Researcher: A tryptophan sits in a helix at this site on peptidase S16 from Shewanella, facing our 64-residue minibinder.

Target: MKLSSIPLFPLPVCLMPEGQTELRIFEPRYQRLVREASVNQYGFGLCLYQAETQSMPGAGCLADIVDFEQLEDGLLGIVIRGRQRFTLNRFIIEDDGLKRGDISLLNNWHAESVSPDEQHITQQLQTLHQQHSLYEHYAVERYQDIAWVCQRWLEILPIDIAAKHQLMLQEDHQMLLSLLKQLID

Starting binder: MGKEDRIKVYRFKAKDEGNKFFNTMISISLKILRKLRPDKEFSAEIIIDPKDPDFVILDFYAKK

Here is the predicted structure of the unmutated complex.
Amino acid sequence: MKLSSIPLFPLPVCLMPEGQTELRIFEPRYQRLVREASVNQYGFGLCLYQAETQSMPGAGCLADIVDFEQLEDGLLGIVIRGRQRFTLNRFIIEDDGLKRGDISLLNNWHAESVSPDEQHITQQLQTLHQQHSLYEHYAVERYQDIAWVCQRWLEILPIDIAAKHQLMLQEDHQMLLSLLKQLID
Amino acid sequence: MGKEDRIKVYRFKAKDEGNKFFNTMISISLKILRKLRPDKEFSAEIIIDPKDPDFVILDFYAKK
């Protein structure tokens, strides 16, 4: 499925479907993005941004704004939730610098039960999530889905943007799961 | 301090329930980094965001 005229937010932040994160909004162009996304049906596109090349590799996630917070310095805070991965086909840059693009949606990964040799991967994530209020909304049953767990790990792994880009574009969680089995004791 | 390559920066709200979280994130991240690059030494810092003291920055470096 293709969508057109989607406001784009380039950041070195990985977001996957159902994931949540917080953003600080201070630039006028992104304040406009937030206003637009708050009243439309599609939200906005959070695009991976690679600072070394000053470019977007092309992977991203549609994001919904699910909460607002006024920060101490008067800036706007938002909580966003991932809806669906996409590839960026093309974009324009509007007068205030806001990028607006045409995207192709990717199918969400299929659910898969946690195997016995994967329980440590799930348990460590769940223990980490219990320690910060950003993750308190995640339903307990989601930790029984290894594909969902892989996506939450991808959002926090200390790997570079090129690696996150490649993993975000996979058709399923299997490559990422293989990596997690190597990295998580 | 010397030439250190910045690897990853995280920014989180600093709530009372979050203090254990920052230590857990650092521990997990350093273990992963050491597995990915066993030839390098890594360090991490917890910094109160000077622009907003409600936030904490986790900053990870690779030493040359």

Modeller: That is the target's W153, beside binder I28. Every structure and outcome here is a computed prediction, with nothing measured. Swaps are made in the parent, the best binder so far, and the residues they touch are the target's.

Researcher: Take E17I with L33F. Loop residue E17 grazes Q131 and S133, and helical L33 rests on P158. Is this design a stronger binder?

Modeller: No, it's predicted to be weaker. F33 still meets P158, I17 finds no steady partner, and binder K13 loses its bonds to the target. Either swap could be responsible.

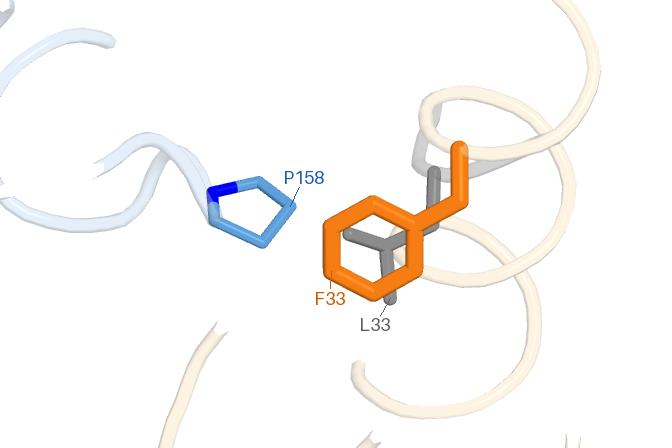
L33F beside P158, with the old side chain gray, the new one orange and target residues blue. Throughout, dashed lines are the polar contacts of just the one model drawn; only those that persist from model to model count as bonds in the text.

Researcher: In the helix, F21 nestles among L128, Q131, H132 and Y135, and L36 touches L183. Would F21V with L36W improve our hit?

Modeller: No, a large predicted setback. W36 reaches I159, D160, A163 and L179, but V21 keeps only Q131. Losing the ring may cost more than tryptophan adds, though neither swap is isolated.

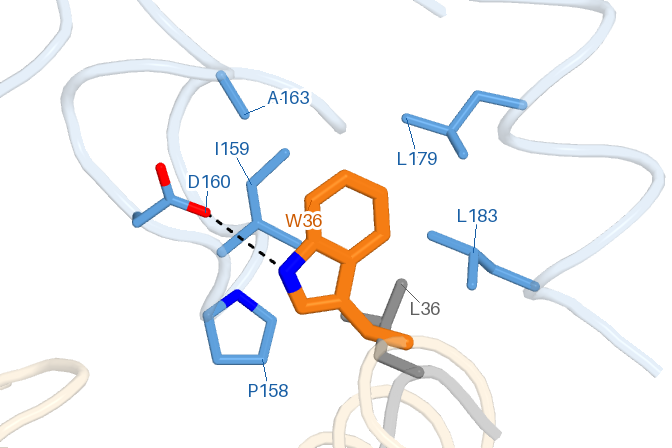
L36W with target I159, D160, A163, L179 and L183.

Researcher: K13, on the first strand, salt-bridges E69 and hydrogen-bonds to H132 through its backbone. Would I regret ordering K13E?

Modeller: Not really; predicted binding is unchanged. Both bonds go and E13 sits near acidic E22, so they seem dispensable here.

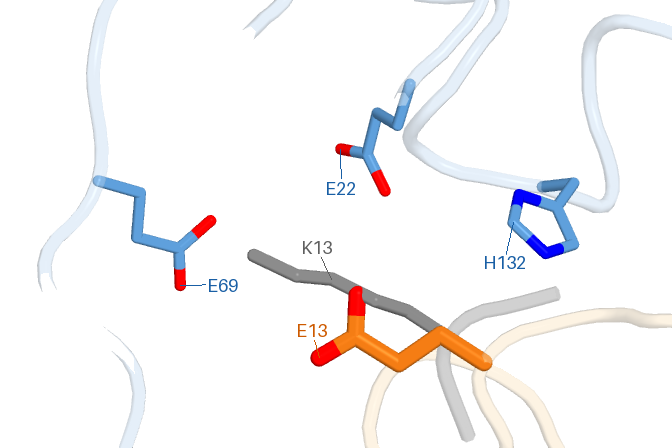
K13E with target E22, E69 and H132.

Researcher: Does K13R, with R37E at a loop position lacking steady contacts, push affinity up or down?

Modeller: Up, in the prediction, so this becomes the parent. R13 keeps lysine's bonds and also lies against E22, while binder D54 gains L71 and E72. Arginine plausibly suits this acidic patch, but E37 may contribute without touching the target.

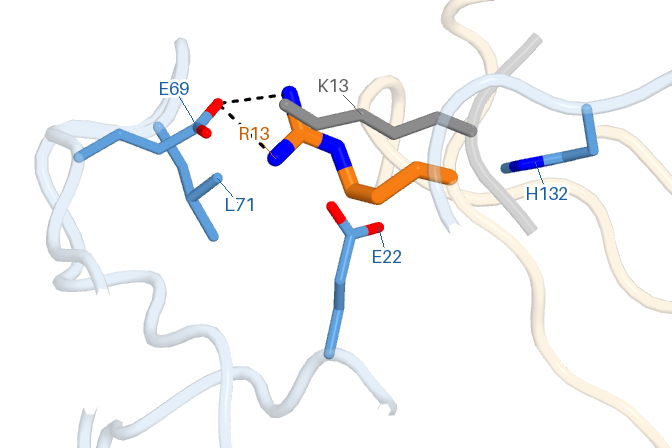
K13R with target E22, E69, L71 and H132.

Researcher: Helical M25 lies against L128 and I156. Does M25W improve binding?

Modeller: No, modelled binding gets worse. W25 touches the same pair, but binder R13 loses H132 and binder S29 loses P158. The rigid ring probably fits less well than flexible methionine.

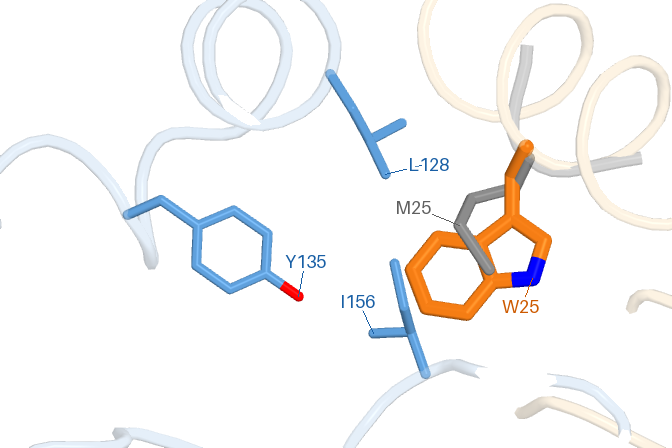
M25W with target L128, Y135 and I156.

Researcher: L33 rests on P158, and F55, on the third strand, on R24. Would L33F with F55Y hurt the grip?

Modeller: No, it's expected to hold steady. Both rings keep those partners, and small gains and losses elsewhere may cancel.

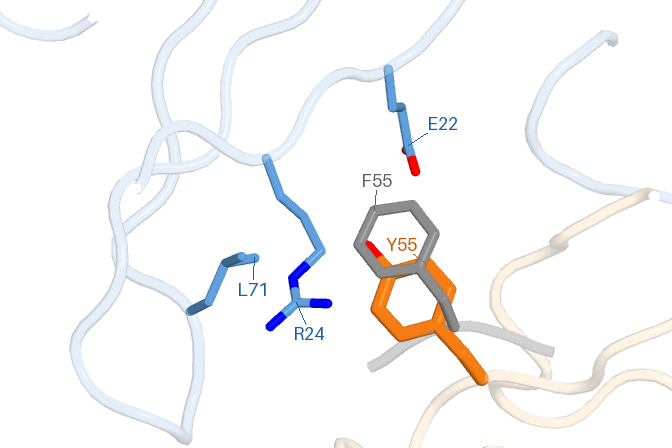
F55Y with target E22, R24 and L71.

Researcher: Neither M1 at the terminus nor F42 on the second strand has a steady contact. Does M1W with F42V make a stronger binder?

Modeller: Yes, stronger by prediction, and both swaps carry forward. Neither new residue engages the target. Binder K35 gains a hydrogen bond to Q182, but other contacts go, leaving the gain unexplained.

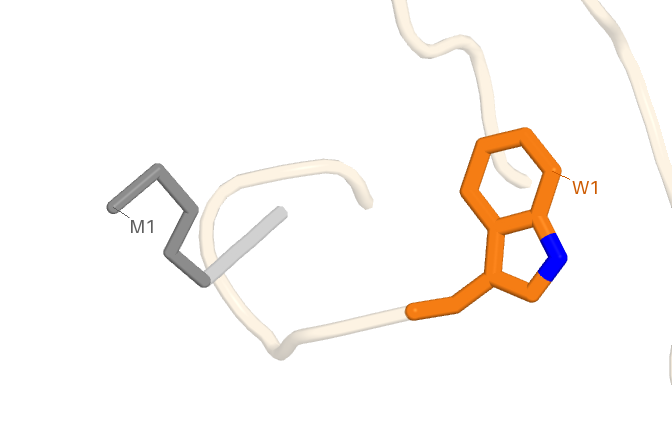
M1W, with the old binder laid onto the new pose and no target residue close enough to draw.

Researcher: F55 now leans on L71. Would F55S improve on the parent?

Modeller: No, a predicted setback. S55 merely brushes R24, and is probably too short to cover the greasy L71.

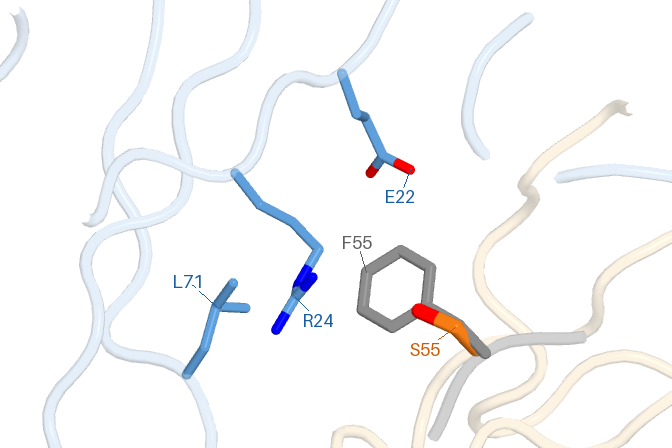
F55S with target E22, R24 and L71.

Researcher: In the loop, D16 has no steady partner, while E17 touches H132 and hydrogen-bonds to S133. Would I regret D16E with E17S?

Modeller: Probably; computed binding gets worse. S17 keeps only H132. E16 takes over bonding to S133 but brings its charge near E69, and that repulsion may contribute.

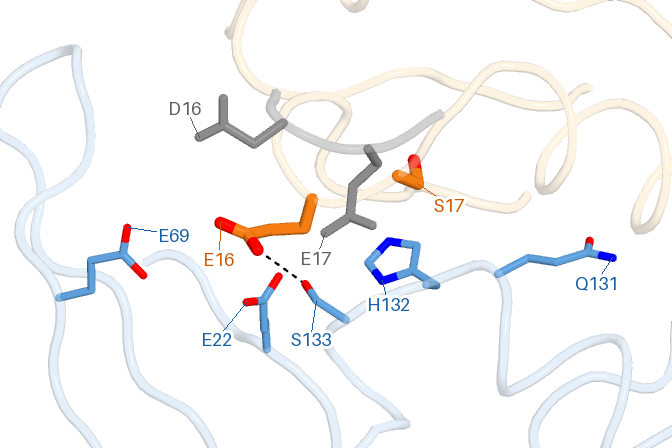
D16E and E17S with target E69, H132 and S133.

Researcher: Helical K35 hydrogen-bonds to the backbone of Q182 and L183 and salt-bridges D185, and F55 covers L71. Which way does K35R with F55M move affinity?

Modeller: Down, as modelled. R35 keeps L183 and D185 but loses Q182, and M55 leaves L71 for R24. Either loss could matter.

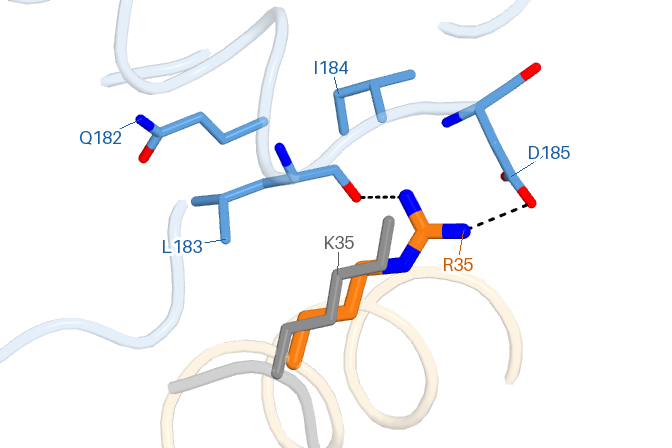
K35R with target Q182, L183, I184 and D185.

Researcher: R13 pairs with E22 and E69 and bonds to H132, while M25 meets L128 and I156. Does R13Y with M25W improve binding?

Modeller: No, predicted binding is far worse. Y13 turns to R24, binder K15 takes over E69 and H132, and W25 keeps methionine's partners. M25W hurt on its own, so tyrosine's share is uncertain.

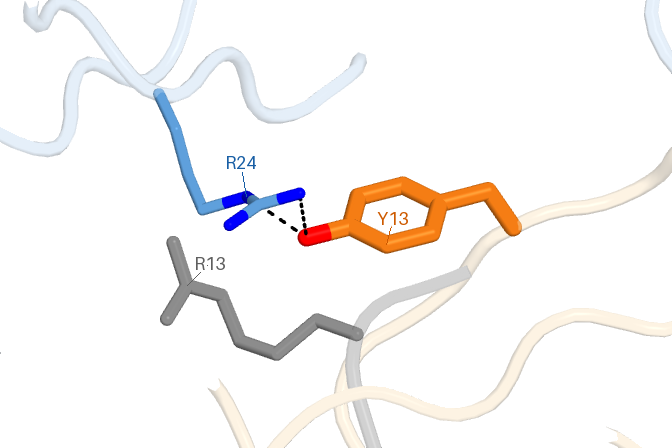
R13Y beside target R24, with the old binder laid onto the new pose.

Researcher: Y10, on the first strand, touches I156 and P158 and hydrogen-bonds to the I156 backbone. Helical I28 meets W153. Would Y10F with I28T hurt the grip?

Modeller: Yes, it's expected to weaken greatly. F10 keeps I156 but loses P158 and, lacking a hydroxyl, the hydrogen bond. T28 still meets W153, with a smaller, more polar surface. Both plausibly cost something.

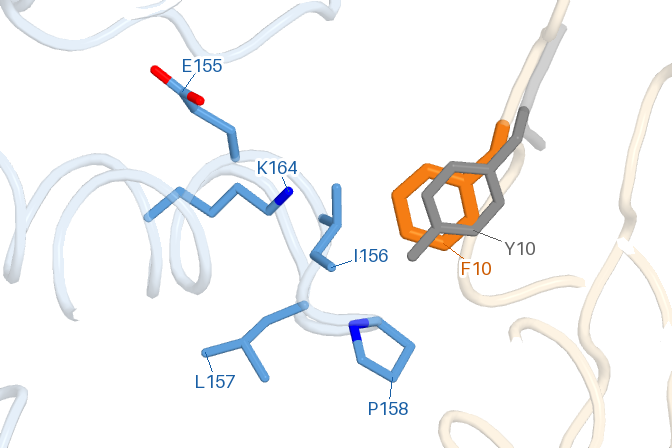
Y10F with target I156, L157, P158 and K164.

Researcher: In the helix, S29 grazes P158 and L33 rests on it. Is the design with S29A and L33E stronger?

Modeller: No, it's predicted to be far weaker, and the binder cannot be placed with confidence. A charge against the nonpolar proline is a likely cause, though A29 isn't tested separately.

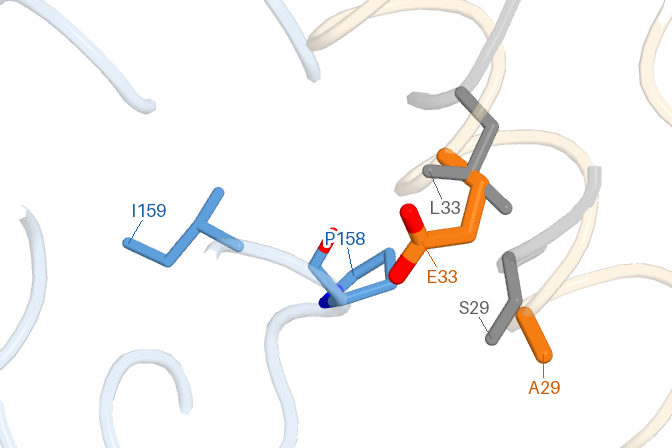
S29A and L33E near target P158 and I159, with the variant laid onto the earlier design's pose.

Researcher: I46, on the second strand, has no steady partner. Would I46E improve our hit?

Modeller: No, a lateral move in the prediction. E46 also stays clear of the target, which probably explains the tolerance.

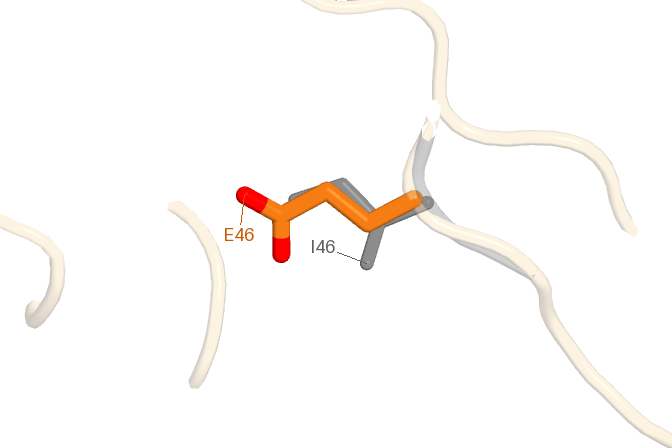
I46E, with no target residue close enough to draw.

Researcher: Would I regret D16N, at that loop position without steady contacts?

Modeller: No, predicted binding improves, making this the parent. N16 has no steady contact either, but binder Y10 gains hydrogen bonds to K164 and the L157 backbone, and binder K8 and R11 move clear of like charges. Removing an acid near the target's acidic patch may help indirectly.

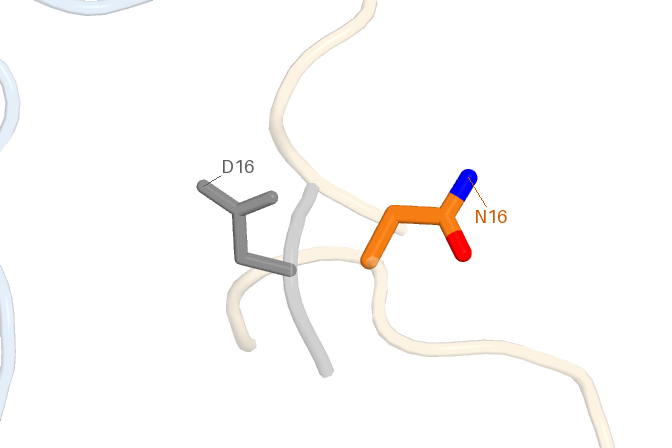
D16N, with the old binder laid onto the new pose and no target residue close enough to draw.

Researcher: Loop residue D52 salt-bridges R24 but sits near D73, and F55 touches E22 and L71. Does D52A with F55K push affinity up or down?

Modeller: Neither, the prediction suggests. A52 only grazes R24, while K55 lies along it and pairs with E22. One salt bridge may replace the other.

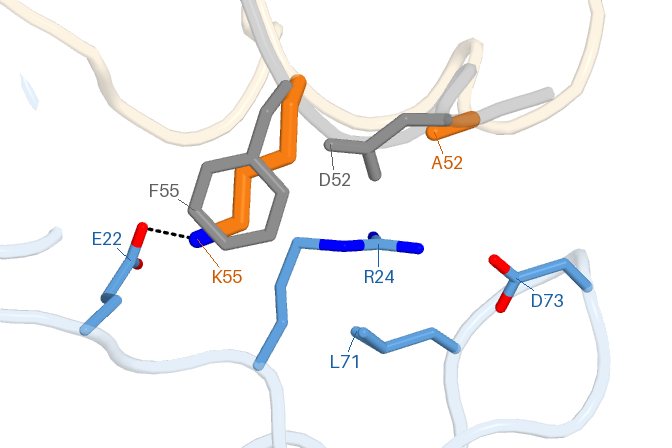
D52A and F55K with target E22, R24, L71 and D73.

Researcher: At those same positions, does D52S with F55Y improve binding?

Modeller: No, it's roughly neutral as computed. S52 hydrogen-bonds to R24, and Y55 keeps both partners while adding a hydrogen bond to E22. These may offset the lost salt bridge.

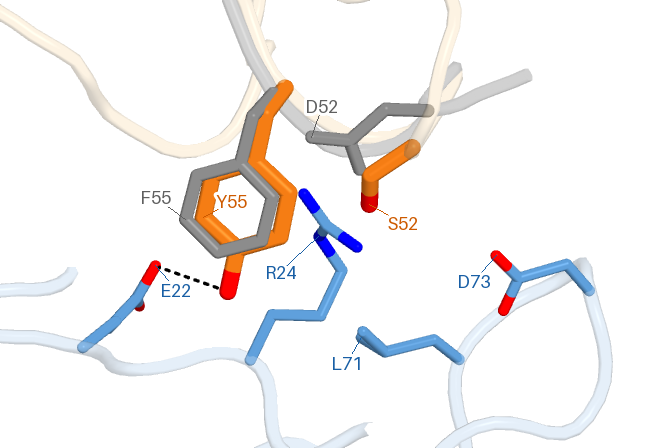
D52S and F55Y with target E22, R24, L71 and D73.

Researcher: K35 holds Q182, L183 and D185. Would K35Y hurt the grip?

Modeller: No, predicted binding holds steady. Y35 lies against Q182 and L183 without lysine's polar bonds, and binder K31 picks up D185, perhaps compensating.

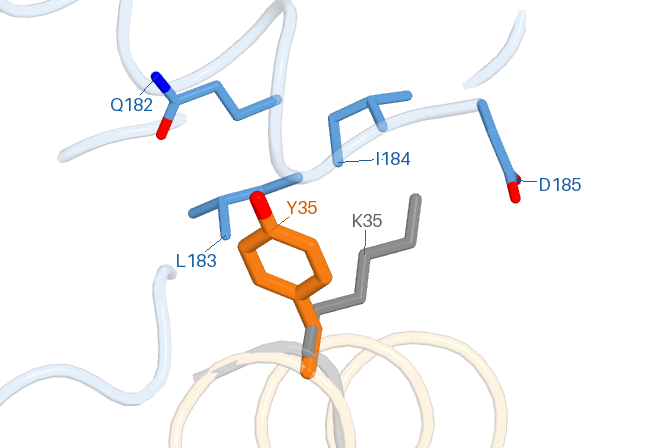
K35Y with target Q182, L183, I184 and D185.

Researcher: Which design is best overall?

Modeller: The one carrying M1W, K13R, D16N, R37E and F42V. It has a confidently modelled interface and is predicted to bind far better than the start.

Its sequence: WGKEDRIKVYRFRAKNEGNKFFNTMISISLKILRKLEPDKEVSAEIIIDPKDPDFVILDFYAKK

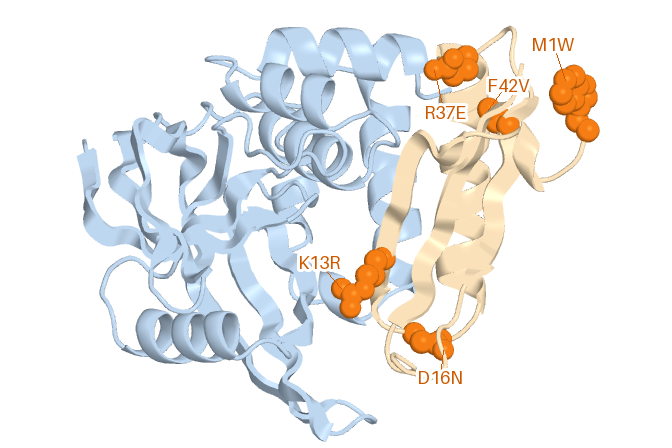
The final complex, target pale blue and binder pale orange, with side chains that differ from the start as orange spheres.

Researcher: What does this target want from a binder?

Modeller: The predictions favor a largely nonpolar helix face: aromatic F21 and flexible M25 over L128, I28 on W153, and I32, L33 and L36 across P158 and L183. Beside it, Y10 offers a hydroxyl to the backbone of I156 and L157. Much of that evidence comes from paired swaps.

The rim is more forgiving. E17 bonds to S133, and K15, rather than R13, ends up pairing with E69. Neutral asparagine is favored over aspartate at binder position 16, lysine or tyrosine serves at 35, and 55 seems to want a sizeable side chain such as phenylalanine or tyrosine. The predictions argue against tryptophan at 25 and serine at 55 and, less directly, against shrinking 21 or 28, removing the hydroxyl at 10, or putting an acid at 33.